Mutating a minibinder against the Paenibacillus UPF0122 protein DFQ01_103270

Target sequence: MTSAHTDALEKTNRMNMLFDFYEPLLTDKQRTFLMQYFIEDFTLGEIAAEVGISRQAVYEHIKRAETVLENYEAKLGLLSRHSALRNAMDELETQIATMPQDGTHTSKLMQIAESLRQAEQARNK

Starting binder, 64 residues: PPPLSPPLLAALAGMSPEERARELKRREIFSQLTEEELRLIREAAGEDEDAIKEISAKRREAQQ

Here is the predicted structure of the unmutated complex.
Amino acid sequence: MTSAHTDALEKTNRMNMLFDFYEPLLTDKQRTFLMQYFIEDFTLGEIAAEVGISRQAVYEHIKRAETVLENYEAKLGLLSRHSALRNAMDELETQIATMPQDGTHTSKLMQIAESLRQAEQARNK
Amino acid sequence: PPPLSPPLLAALAGMSPEERARELKRREIFSQLTEEELRLIREAAGEDEDAIKEISAKRREAQQ
């Protein structure tokens, strides 16, 4: 996979995560363009045909909507905070996994870690 | 939680189930925003007047 392909996948993954956090704050127009392009995987040409505008106009709407998502993240930091908490929970689970296997205590610690992960996921909905 | 207002009930009547769920979630979020959160959201919208108008409208509707 080339560097350009890796960058595109990372961009798409980031936009999907930002969309999940900030969709309620988007205008209906912004939401629709981002949904079609990043979530439903329509091409610029398909979106242009559907909406009845040029491919370049679709591209410009999408880039503007991406900028709006990044501005929300710059001010609110919800994705960054979620990522930091998730990384900490992953490290916790890794440390528990390196502990001597005590069937009762090790299992209980893993259940506690899973409960924390589920609580974090519920908070971000 | 506030009861559904007659204007909201009328708007929801014309929506699909998915649209209704999204609209109710949106109203819940906007009703719970603090003034500092609203300020940050408006700052993030910047000079996009359509976005600012929609944010303000959604806040007013959520407070009905």

The site on DFQ01_103270 is mostly helical. Target Pro24, Leu25, Tyr72 and Leu76 offer nonpolar surface, alongside the polar Thr27, Gln30 and Asn71 and the charged Asp28, Arg31 and Lys75. The binder meets them with its second, third and fourth helices.

All structures and binding outcomes here are computed estimates, and none has been measured. Each mutant is made from, and compared with, the baseline, meaning the best design so far. Mutations are always in the binder.

1. Q: What does Glu43→Trp do in helix 3? A: It comes out behind in the prediction. Glu43 forms a salt bridge with target Lys75, whereas the mutant cannot be placed reliably on the target. A bulky, neutral ring probably makes a poor substitute for that charge pair.

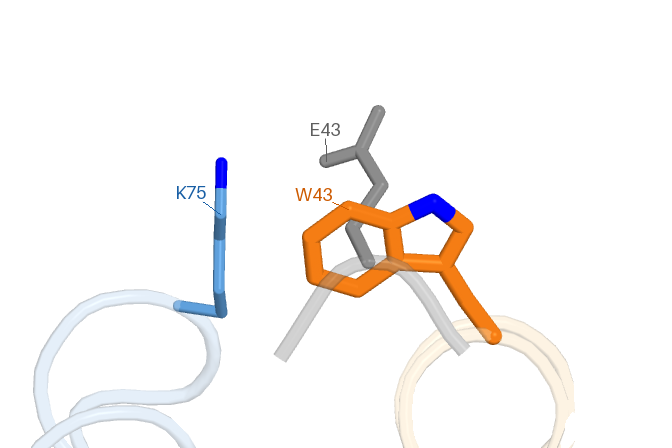
Glu43→Trp laid onto the baseline pose near target Lys75, with the old side chain in gray, the new one in orange and the target in blue. These views use one predicted model apiece and draw its polar contacts as dashes; the text counts only contacts that most of the models share.

2. Q: How does Lys58→Arg fare in helix 4? A: Predicted affinity increases, and this mutant becomes the baseline. Lysine hydrogen-bonds to the backbone of target Pro24 and Leu26. Arginine keeps those bonds and adds a salt bridge with target Asp28, plausibly because its broad guanidinium group can donate hydrogen bonds in several directions at once.

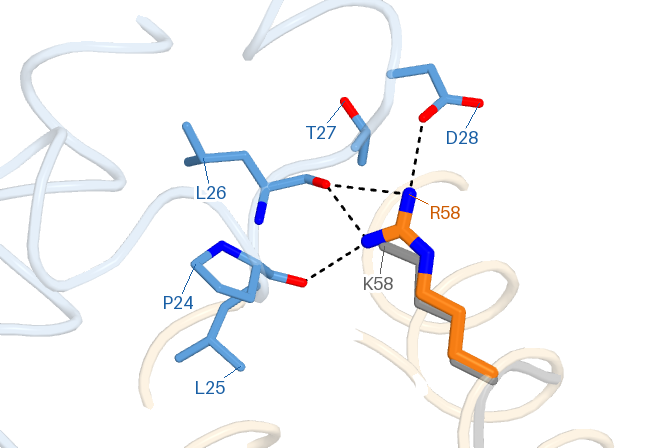
Lys58→Arg beside the target stretch from Pro24 to Asp28.

3. Q: What follows from Leu40→Asp + Ile55→Leu, in helices 3 and 4? A: A large predicted loss. Leu40 rests against target Lys75 and Leu76, and Ile55 grazes target Leu25 and Tyr72; the mutant has no dependable binding mode. Burying a carboxylate where leucine sits could be costly, but the effects of the two mutations cannot be separated.

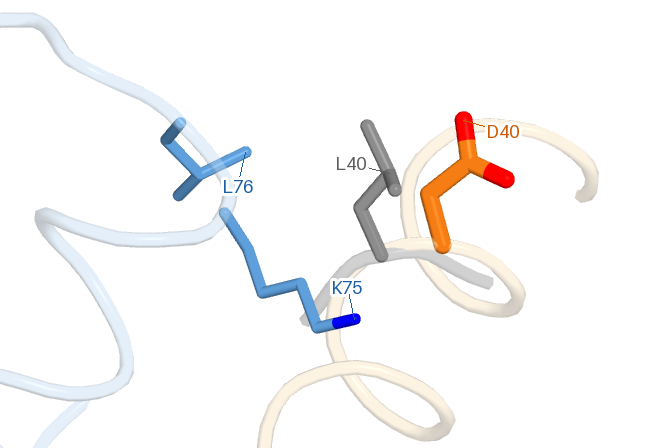
Leu40→Asp laid onto the baseline pose, with target Lys75 and Leu76.

4. Q: What is the effect of Gln32→Lys in helix 2? A: The prediction is essentially unchanged, and the baseline stays. Neither side chain makes lasting contact with the target, so the added charge appears to have no partner.

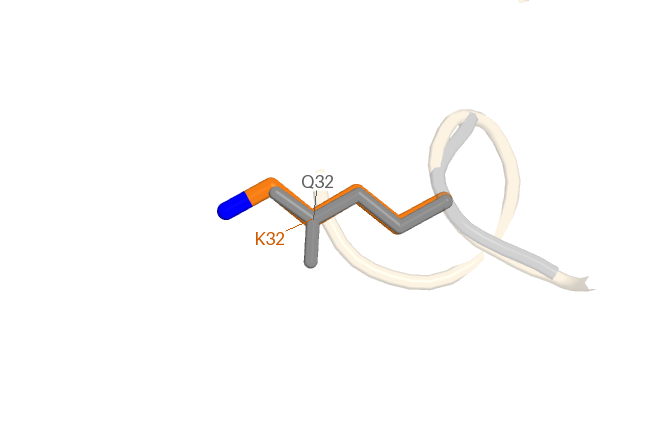
Gln32→Lys, with no target residue near enough to draw.

5. Q: How does Leu33→Phe, in the loop after helix 2, compare? A: It comes out far behind in the prediction. Leu33 has no consistent target contact, yet the mutant's placement becomes uncertain. The contacts do not explain this, though the larger ring might disturb the binder's own packing.

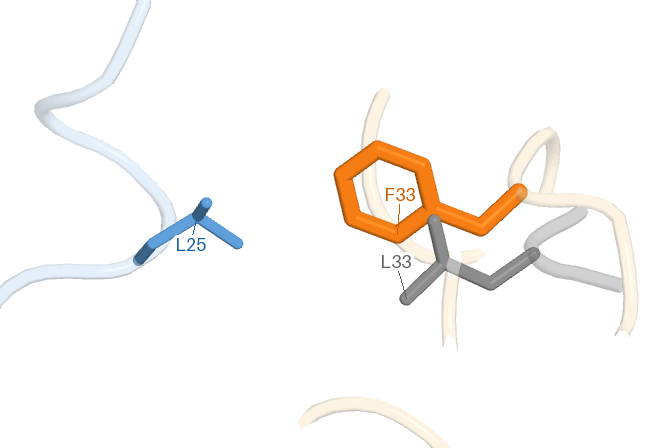
Leu33→Phe, shown with target Leu25.

6. Q: What happens with Ile55→Val in helix 4? A: Predicted affinity decreases. Both residues only brush target Leu25 and Tyr72, but binder Glu54 loses the hydrogen bond it makes in the baseline to the backbone of target Asp28. The shorter side chain may let the helix settle differently.

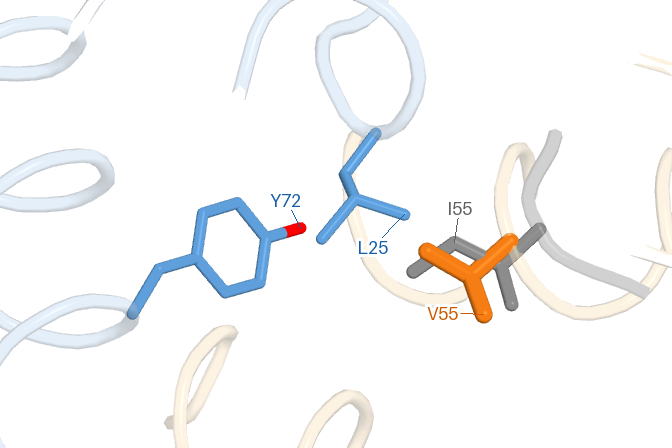
Ile55→Val near target Leu25 and Tyr72.

7. Q: Where does Arg58→Phe leave the design? A: Far behind in the prediction, with no trustworthy bound arrangement. Arg58 bonds to the backbone of target Pro24 and Leu26 and pairs with target Asp28. A phenyl ring has neither hydrogen-bond donors nor charge, which likely accounts for the loss.

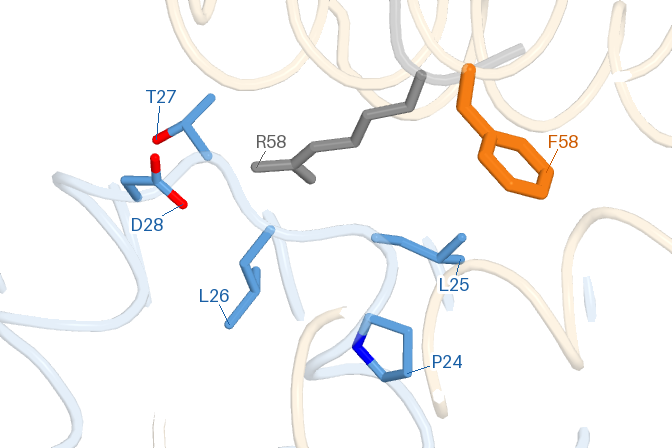
Arg58→Phe laid onto the baseline pose, with target Pro24 through Asp28.

8. Q: And Arg58→Met, at the same position? A: This too is a large predicted loss, and the docking is unresolved. Methionine is long and flexible like arginine but cannot reproduce its polar bonds. Reach alone seems insufficient here.

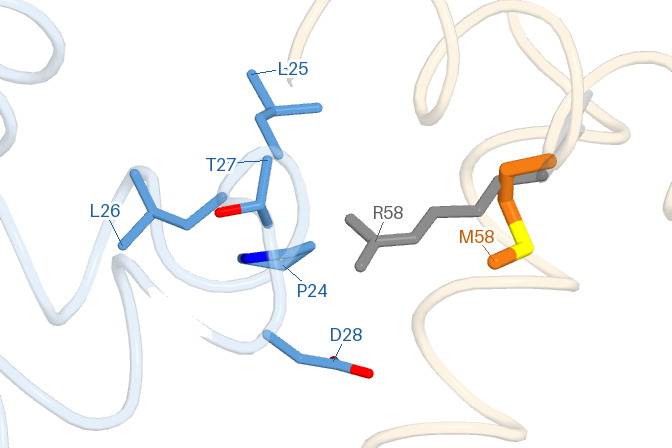
Arg58→Met alongside target Pro24 through Asp28.

9. Q: What does Glu43→Asp + Ala44→Lys do in helix 3? A: Predicted affinity decreases sharply. In the baseline, Glu43 pairs with target Lys75, while Ala44 nestles against target Asn71 and Tyr72 and hydrogen-bonds through its own backbone to that asparagine. No reliable complex emerges for the mutant. Aspartate may be too short, lysine may crowd a snug spot, or both.

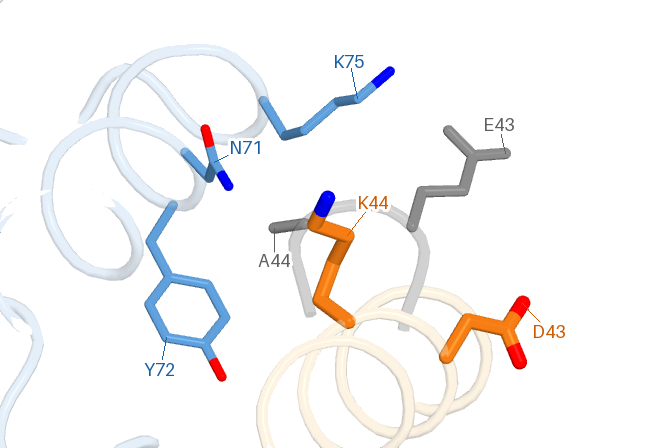
Glu43→Asp + Ala44→Lys laid onto the baseline pose, with target Asn71, Tyr72 and Lys75.

10. Q: How does Phe30→Val fare in helix 2? A: It brings a large predicted loss. The phenyl ring lies against target Leu25, and with valine the binder's position is in doubt. A short, branched side chain probably cannot fill the same space, and it is also less suited to a helix.

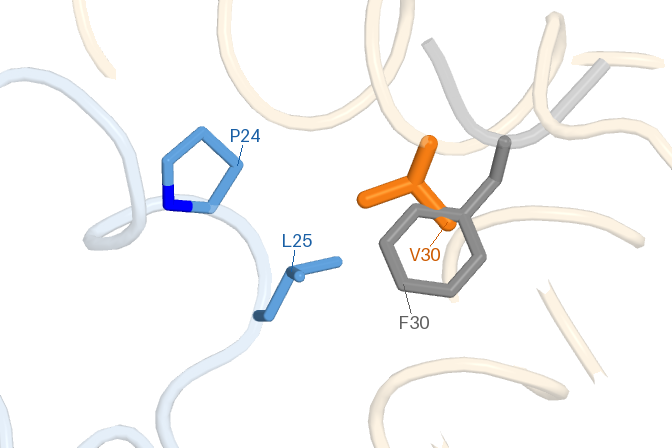
Phe30→Val near target Pro24 and Leu25.

11. Q: What about Phe30→Ser? A: It also falls far behind in the prediction, without a convincing fit to the target. Small, polar serine presumably cannot replace the ring's hydrophobic contact with target Leu25.

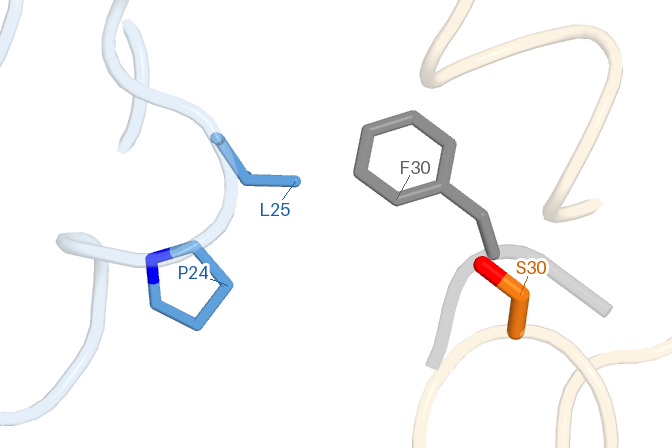
Phe30→Ser laid onto the baseline pose, with target Pro24 and Leu25.

12. Q: What comes of Glu43→Lys in helix 3? A: Predicted affinity decreases steeply. The acid that pairs with target Lys75 becomes a like charge, and the mutant cannot be docked with confidence. Repulsion may contribute, and the results at this position are all consistent with a preference for glutamate's charge and reach.

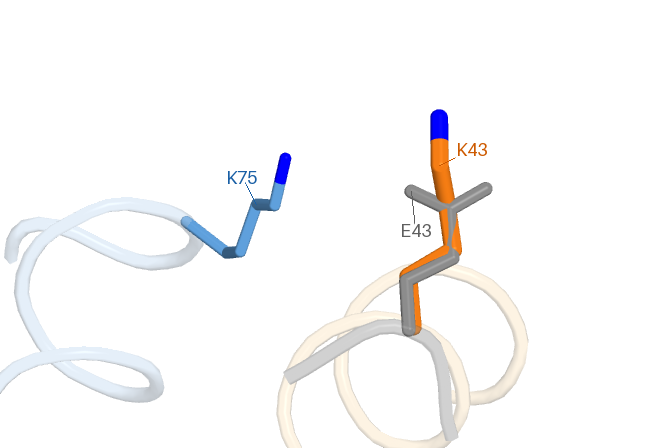
Glu43→Lys beside target Lys75.

13. Q: What does Ala45→Leu do in helix 3? A: It gives a large predicted gain and is carried into the baseline. Alanine scarcely reaches target Tyr72, whereas leucine presses against both that ring and target Val68. Binder Ile55 now also packs against target Leu25, although binder Asp48 loses its hydrogen bond to target Gln30. Covering more nonpolar surface appears to outweigh that polar contact.

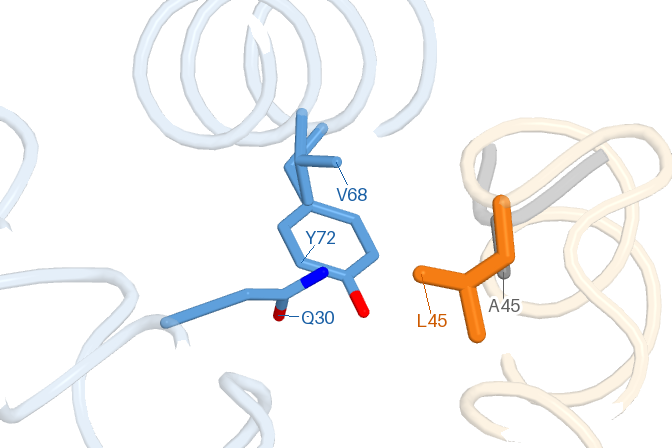
Ala45→Leu with target Gln30, Val68 and Tyr72.

14. Q: How does Lys25→Arg + Ile41→Val, in helices 2 and 3, compare? A: It comes out far behind in the prediction. Binder Lys25 has no persistent contact in this baseline, and arginine reaches target Lys125. Ile41 spans target Leu25 and Tyr72, but valine keeps only the tyrosine. Breaking that hydrophobic bridge is a plausible cause, though this pair alone cannot establish it.

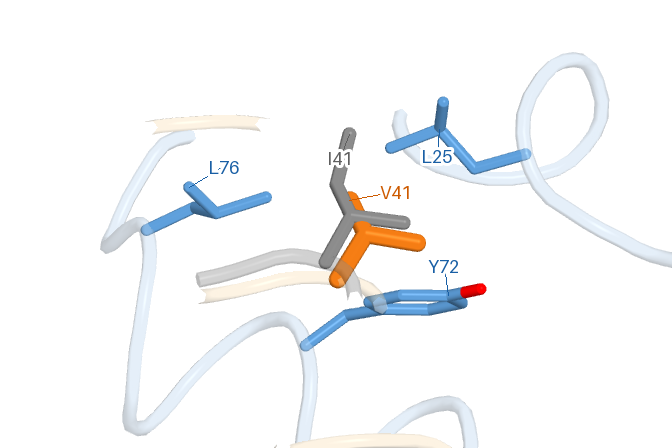
Ile41→Val with target Leu25, Tyr72 and Leu76.

15. Q: What follows from Ile29→Val + Gln32→Lys in helix 2? A: The mutant comes out ahead in the prediction, and both mutations join the baseline. Val29 leans on target Pro24 as isoleucine does, and position 32 still has no regular partner, so the contacts leave the gain unexplained. Gln32→Lys alone is neutral on an earlier baseline, which points tentatively to valine or to the combination.

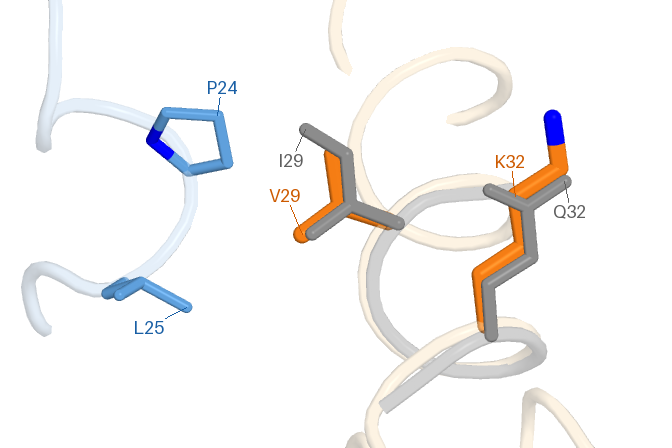
Ile29→Val + Gln32→Lys, shown with target Pro24 and Leu25.

16. Q: What does Lys25→Arg do by itself? A: It comes out about level in the prediction and is not kept. In the current baseline, binder Lys25 hydrogen-bonds to the backbone of target Lys125, which arginine only skims. That bond seems to matter little, and the result suggests that Ile41→Val drives the loss in mutant 14, although the baselines differ.

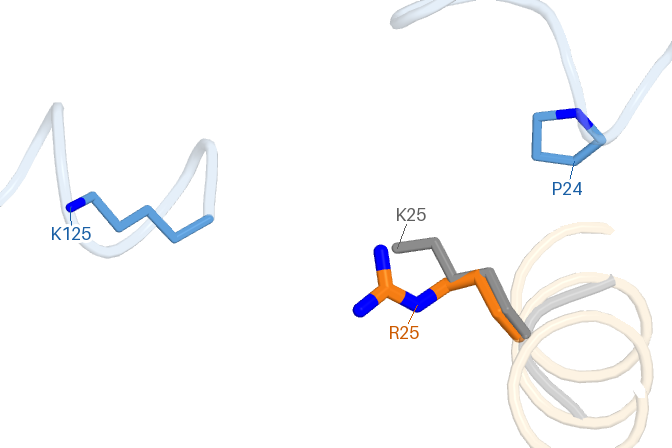
Lys25→Arg with target Pro24 and Lys125.

17. Q: How does Phe30→Leu fare in helix 2? A: It is a predicted loss. The ring's packing against target Leu25 gives way to glancing contact with target Pro24 and Leu25, and binder Arg58 loses its bond to the Pro24 backbone. Binder Arg22 moves from target Arg31 to target Glu23 and Met35, forming a salt bridge with the glutamate, but this apparently does not compensate. Leucine costs less than valine or serine does on an earlier baseline, consistent with a need for hydrophobic bulk.

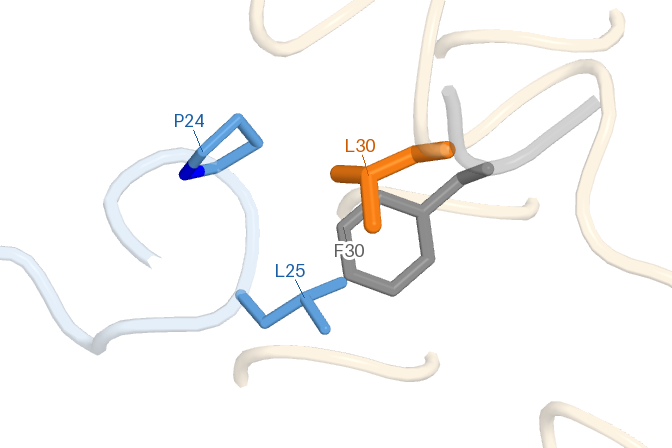
Phe30→Leu near target Pro24 and Leu25.

18. Q: What is the effect of Asp50→Glu in helix 4? A: Predicted affinity stays about the same, and the baseline stands. Neither acid engages the target steadily, so extra length with the same charge probably has little to act on.

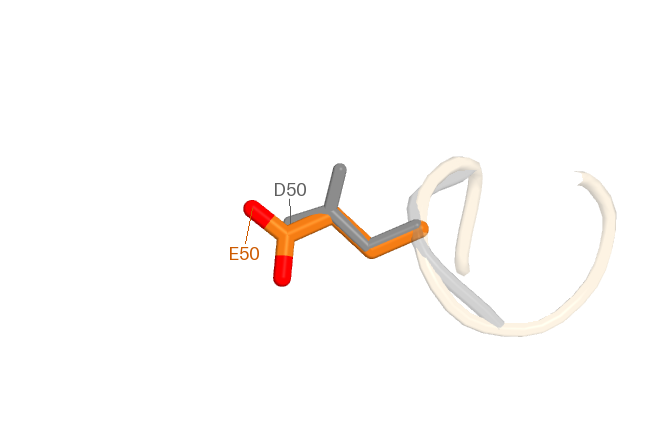
Asp50→Glu, with no target residue near enough to draw.

19. Q: What happens with Ala51→His in helix 4? A: The prediction is roughly a tie, so alanine stays. Ala51 lightly touches target Thr27 and Gln30. Histidine hydrogen-bonds to target Tyr72 and the backbone of target Leu25, and lies against target Leu26 and Thr27. Binder Arg22 gains packing with target Glu23, as do binder Glu43 and Ala44 with target Lys75, but binder Glu54 loses its bond to the backbone of target Asp28. That loss, or the cost of burying a polar ring, may offset the additions.

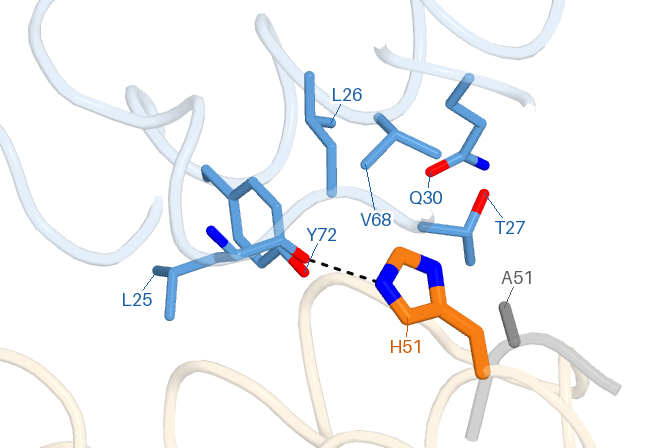
Ala51→His among target Leu25, Leu26, Thr27, Gln30, Val68 and Tyr72.

The best design overall is mutant 15, which carries Ile29→Val + Gln32→Lys + Ala45→Leu + Lys58→Arg. It comes out far ahead of the starting binder in the prediction, and its interface is modelled with confidence.

Final sequence: PPPLSPPLLAALAGMSPEERARELKRREVFSKLTEEELRLIREALGEDEDAIKEISARRREAQQ

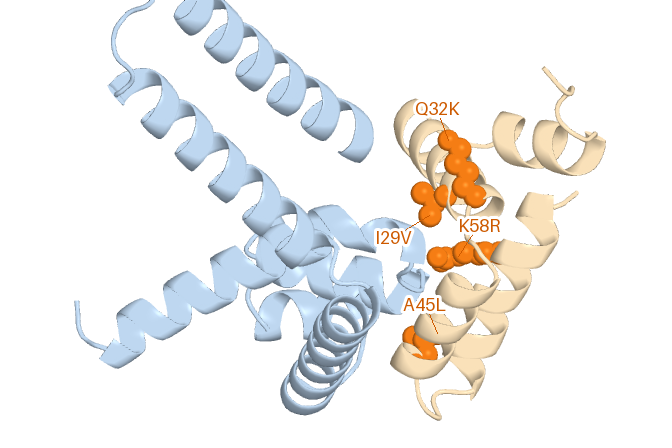
The whole final complex, with the target in pale blue, the binder in pale orange and the side chains that differ from the start as orange spheres.

The predictions favor a binder that covers target Leu25, Val68 and Tyr72 with sizeable hydrophobic side chains: phenylalanine at binder position 30, leucine at 45, and isoleucine at 55 and probably at 41. They also favor two charged anchors, arginine at 58 for target Asp28 and the neighboring backbone, and glutamate at 43 for target Lys75. Valine at 29 suffices against target Pro24. Leucine at 40 and a small residue at 44 look worth keeping, though that evidence comes only from paired mutations.

The predictions disfavor shrinking the hydrophobic residues around target Leu25, making position 58 nonpolar, removing or reversing the charge at 43, and placing phenylalanine at 33. The single mutations tried at binder positions 25, 32, 50 and 51 make little predicted difference, even where they add contacts.